Engineer: The target is a bacterial DUF1653 domain-containing protein: MHEIVVGGLYRHFKGMYYYVKDIAIHSETGEPFVVYQQLYGERKTYIRPLSMFASPVDHEKYPDVKQKERFKLMSGRDKA

The starting nanobody, numbered sequentially along its chain, is: DVQLVESGGGLVQAGGSLRLSCAASGFTFSDELMYWGRQAPGKGREWVSGIYPDGSKTAYASSVKGRFTISRDNAKNTLYLQMNNLKPEDTALYYCAKLIQETLLSGVRSAFLYWGQGTQVTVSS

Analyst: All structures here are modeled, so every effect on binding is a prediction rather than a measurement.

Engineer: What does L to P at position 33 of the binder do?

Analyst: L33, in CDR1, rests against target G30. The mutation reduces predicted binding. Proline makes no steady target contact, and that loss probably outweighs a new contact between binder Y35 and target E31.

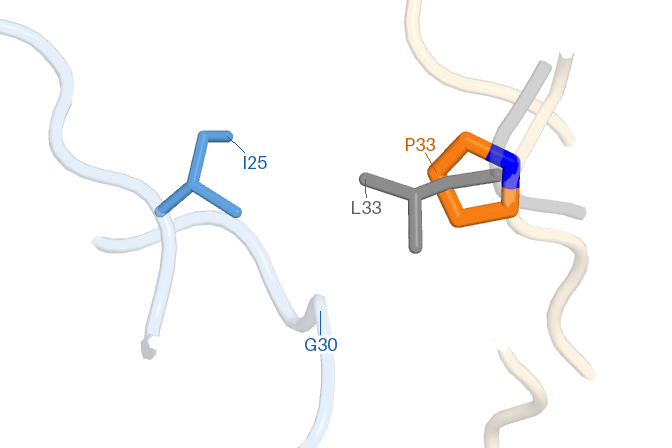
L to P at position 33 near target I25 and G30, with the old side chain gray, the new one orange and target residues blue. Throughout, dashed lines are the polar contacts of just the one model drawn; only those that persist from model to model count as bonds in the text.

Engineer: And A to N at position 59?

Analyst: A59, in CDR2, lies against target T29. Predicted binding is reduced. Asparagine still touches T29, and binder S110 gains target V5, so the contacts offer no clear explanation.

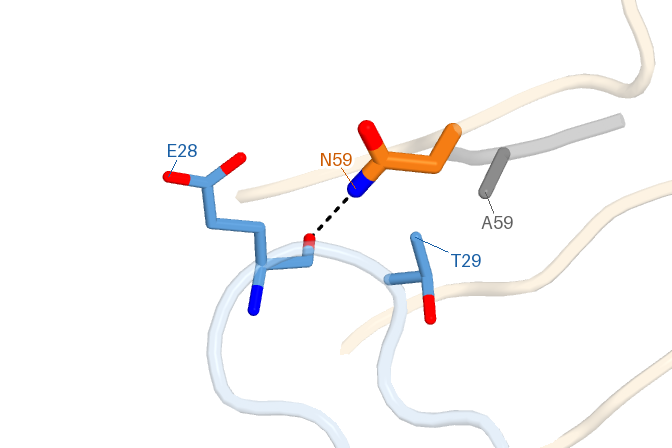
A to N at position 59, with target E28 and T29.

Engineer: What about A to N at position 111?

Analyst: A111, in CDR3, forms a backbone-to-backbone hydrogen bond with target I4 and touches target I23. Predicted binding is greatly reduced, and the mutant cannot be placed reliably. A larger, polar group may not fit this hydrophobic spot.

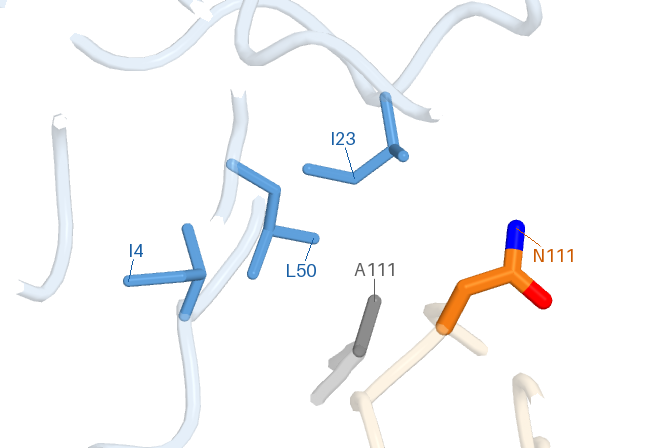
A to N at position 111, overlaid on the parent's pose, with target I4, I23 and L50.

Engineer: How does A to Y at position 59 fare?

Analyst: Replacing the alanine beside target T29 this way sharply reduces predicted binding. No dependable pose emerges. Taken with the asparagine result, this suggests little room there.

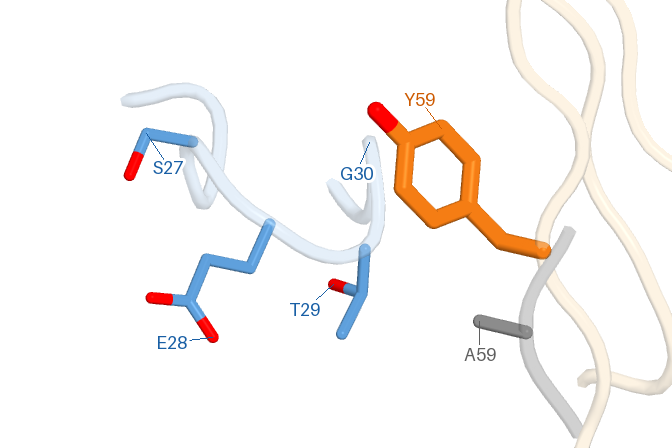
A to Y at position 59, with target S27 through G30.

Engineer: Suppose we combine K to N at position 57 with A to H at position 111.

Analyst: K57, in CDR2, forms a salt bridge with target E28, while A111 meets target I4 and I23. The pair greatly reduces predicted binding and leaves the complex uncertain. Lost charge pairing, crowding by histidine, or both could be responsible.

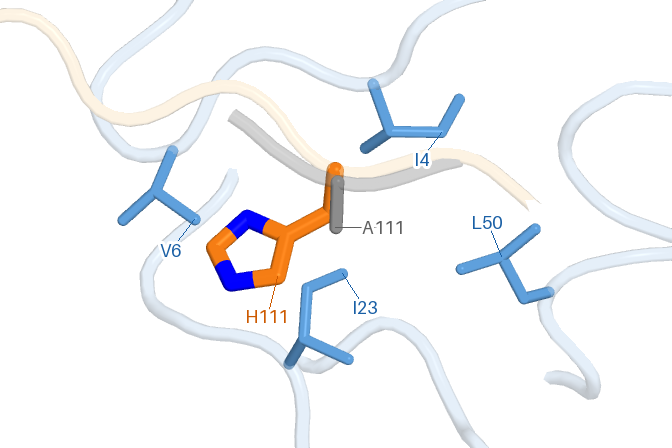
A to H at position 111, with target I4, V6, I23 and L50.

Engineer: What happens with S to V at position 110?

Analyst: S110, in CDR3, touches target E3 and hydrogen-bonds to it. Predicted binding improves, and this mutant becomes the parent sequence. Valine gives up the hydrogen bond but contacts both E3 and target V5. The added nonpolar contact probably helps, and valine's branched shape may suit an extended backbone.

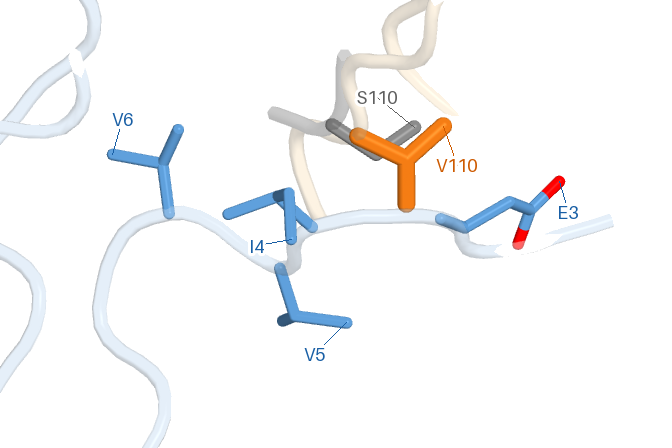
S to V at position 110, with target E3 through V6.

Engineer: And Y to G at position 52?

Analyst: Y52, in CDR2, hydrogen-bonds to the backbone of target S27 and leans on target G30. Predicted binding is reduced. Glycine keeps no steady contact, suggesting that the ring's coverage of this loop matters.

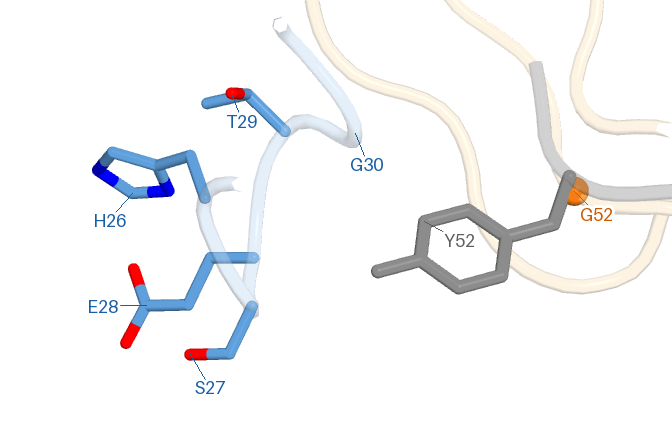
Y to G at position 52, with target H26 through G30.

Engineer: What about F to Y at position 112?

Analyst: F112, in CDR3, contacts target M1 and E3. Predicted binding is essentially unchanged, so the parent sequence stays. Tyrosine touches the same residues, and its hydroxyl apparently adds little. Elsewhere, binder K57 gains packing against target E28, while binder Y52 loses target G30.

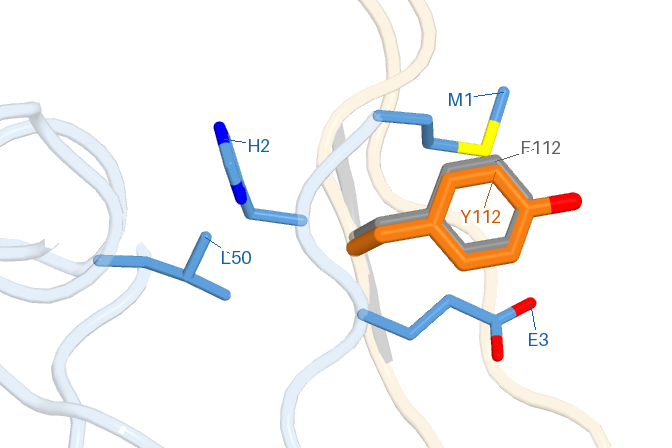
F to Y at position 112, with target M1, H2, E3 and L50.

Engineer: How about A to S at position 59 with R to V at position 109?

Analyst: A59 touches target T29. R109, in CDR3, lies against target V6, pairs with its backbone, and forms a salt bridge with target D22. Together the mutations reduce predicted binding. Serine keeps T29 and adds a hydrogen bond to its backbone, while valine retains both V6 interactions but loses D22. The missing salt bridge is a plausible cause, though this mutant cannot separate the two changes.

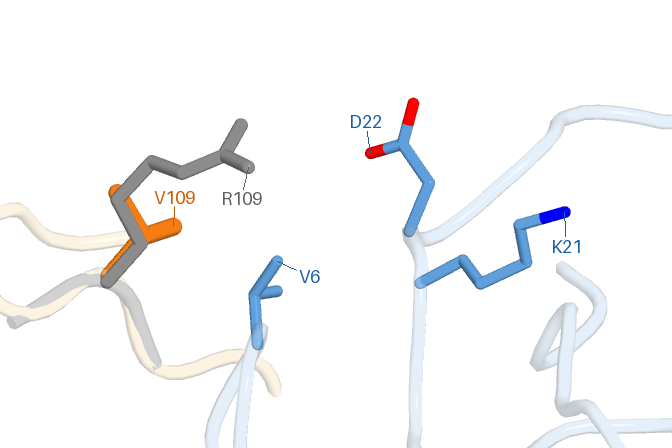
R to V at position 109, with target V6, K21 and D22.

Engineer: And Y to A at position 35 with A to V at position 111?

Analyst: Y35, in CDR1, contacts target G30 and P32 and hydrogen-bonds to the G30 backbone. A111 sits by target I4 and I23. Predicted binding is greatly reduced, with no trustworthy pose. Removing the ring may leave a gap, and valine may crowd its neighbors, but neither effect is isolated.

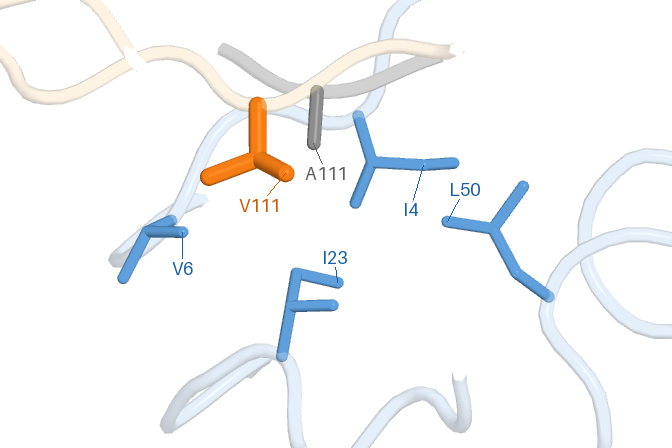
A to V at position 111, with target I4, V6, I23 and L50.

Engineer: What does F to S at position 112 do?

Analyst: It removes the ring lying against target M1 and E3. Predicted binding is improved, making this the parent sequence. Serine only grazes target H2, E3 and L50, while binder V108 gains contact with target K79. The contacts don't clearly explain the gain; a smaller residue may let CDR3 settle differently.

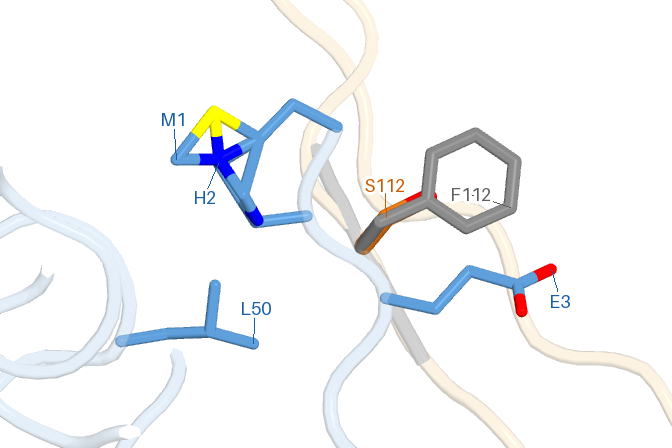
F to S at position 112, with target M1, H2, E3 and L50.

Engineer: Suppose we pair Y to F at position 52 with A to G at position 59.

Analyst: In this parent, Y52 hydrogen-bonds to the backbone of target S27, and A59 touches target T29. Predicted binding improves, and both mutations carry forward. Phenylalanine lacks that hydrogen bond but rests on target T29 and G30, while glycine only brushes T29. The two may let CDR2 fit the loop more closely, but neither can take credit alone.

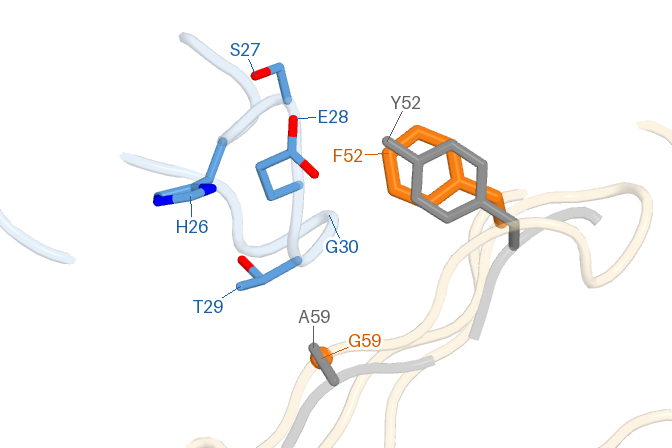
Y to F at position 52 and A to G at position 59, with target H26 through G30.

Engineer: How does S to N at position 106 fare?

Analyst: S106, in CDR3, touches target D78 and hydrogen-bonds to it. The mutation leaves predicted binding about the same, and the parent sequence keeps serine. Asparagine bonds to the backbone of target R77 instead, perhaps an even trade.

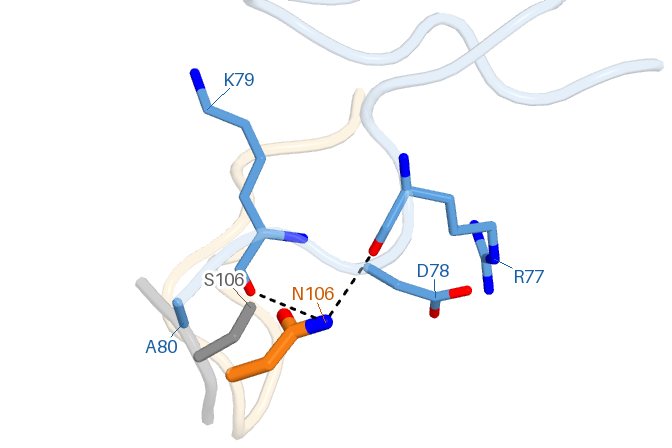
S to N at position 106, with target R77 through A80.

Engineer: What about F to Y at position 52 with L to N at position 113?

Analyst: F52 covers target T29 and G30, and L113, in CDR3, contacts the target's helical L50 and S51. Predicted binding is sharply reduced. Tyrosine trades its packing for the bond to target S27's backbone, while asparagine merely skims target M1, P32, L50 and S51. Earlier parents tolerate tyrosine, so losing leucine's hydrophobic contact is the likelier cause, though unproven.

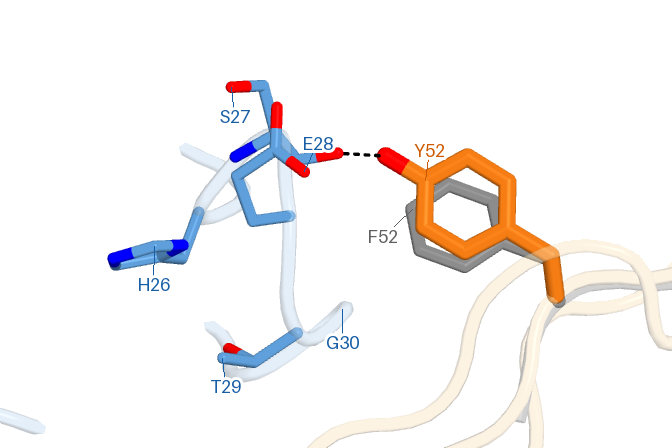
F to Y at position 52, with target H26 through G30.

Engineer: And R to V at position 109 on its own?

Analyst: R109 still engages target V6 and D22. This reduces predicted binding. Valine preserves the packing and backbone bond with V6, which points to the lost salt bridge with D22 as the cost.

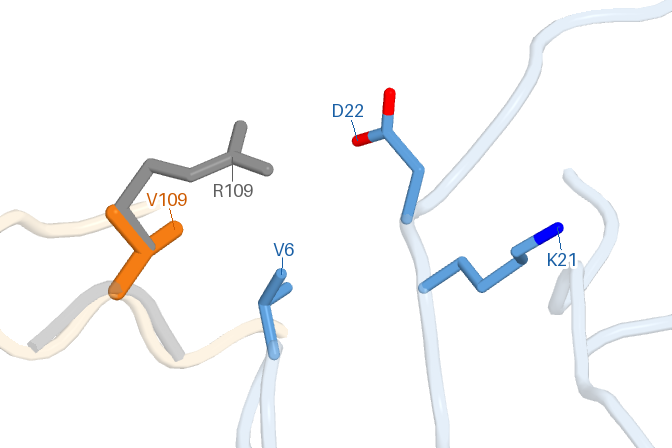
R to V at position 109, with target V6, K21 and D22.

Engineer: What happens with S to G at position 106 and V to G at position 110?

Analyst: S106 bonds to target D78, and V110 lies against target E3 and V5. Predicted binding is greatly reduced. Binder G106 has no steady contact, and G110 scarcely reaches target E3 through V6. Lost contacts and a more flexible CDR3 may both contribute, with each mutation's share unknown.

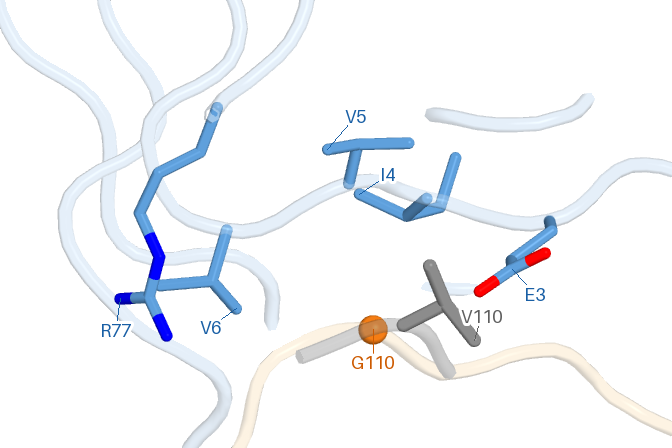
V to G at position 110, with target E3 through V6 and R77.

Engineer: Which sequence ranks best overall?

Analyst: The one carrying Y to F at position 52, A to G at position 59, S to V at position 110 and F to S at position 112. Its modeled interface is confident, and predicted binding is greatly improved over the start: DVQLVESGGGLVQAGGSLRLSCAASGFTFSDELMYWGRQAPGKGREWVSGIFPDGSKTGYASSVKGRFTISRDNAKNTLYLQMNNLKPEDTALYYCAKLIQETLLSGVRVASLYWGQGTQVTVSS

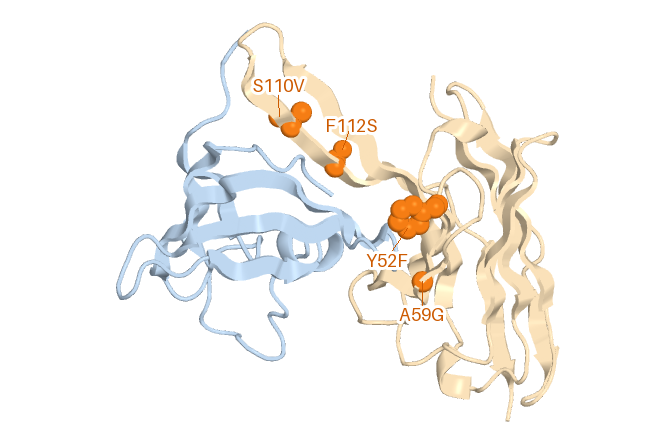
The final complex, with the target pale blue, the binder pale orange and side chains that differ from the start as orange spheres.

Engineer: So what does this target want from a binder?

Analyst: The predictions favor a CDR3 whose backbone pairs with target I4 and V6. Along it, they prefer arginine at 109 for target D22, valine at 110 against target E3 and V5, and a small alanine at 111 by target I23. Serine outranks the aromatics tried at 112, and 113 probably needs a hydrophobic residue against target L50. Either serine or asparagine serves at 106.

Across target S27 to P32, the best design uses aromatic binder residues Y35, W47 and F52, with glycine at 59, although framework W47 is never varied and F52 and G59 are supported as a pair. The predictions argue against bulk at 59 or 111, proline at 33, glycine at 52, paired glycines at 106 and 110, and losing the positive charge at 109.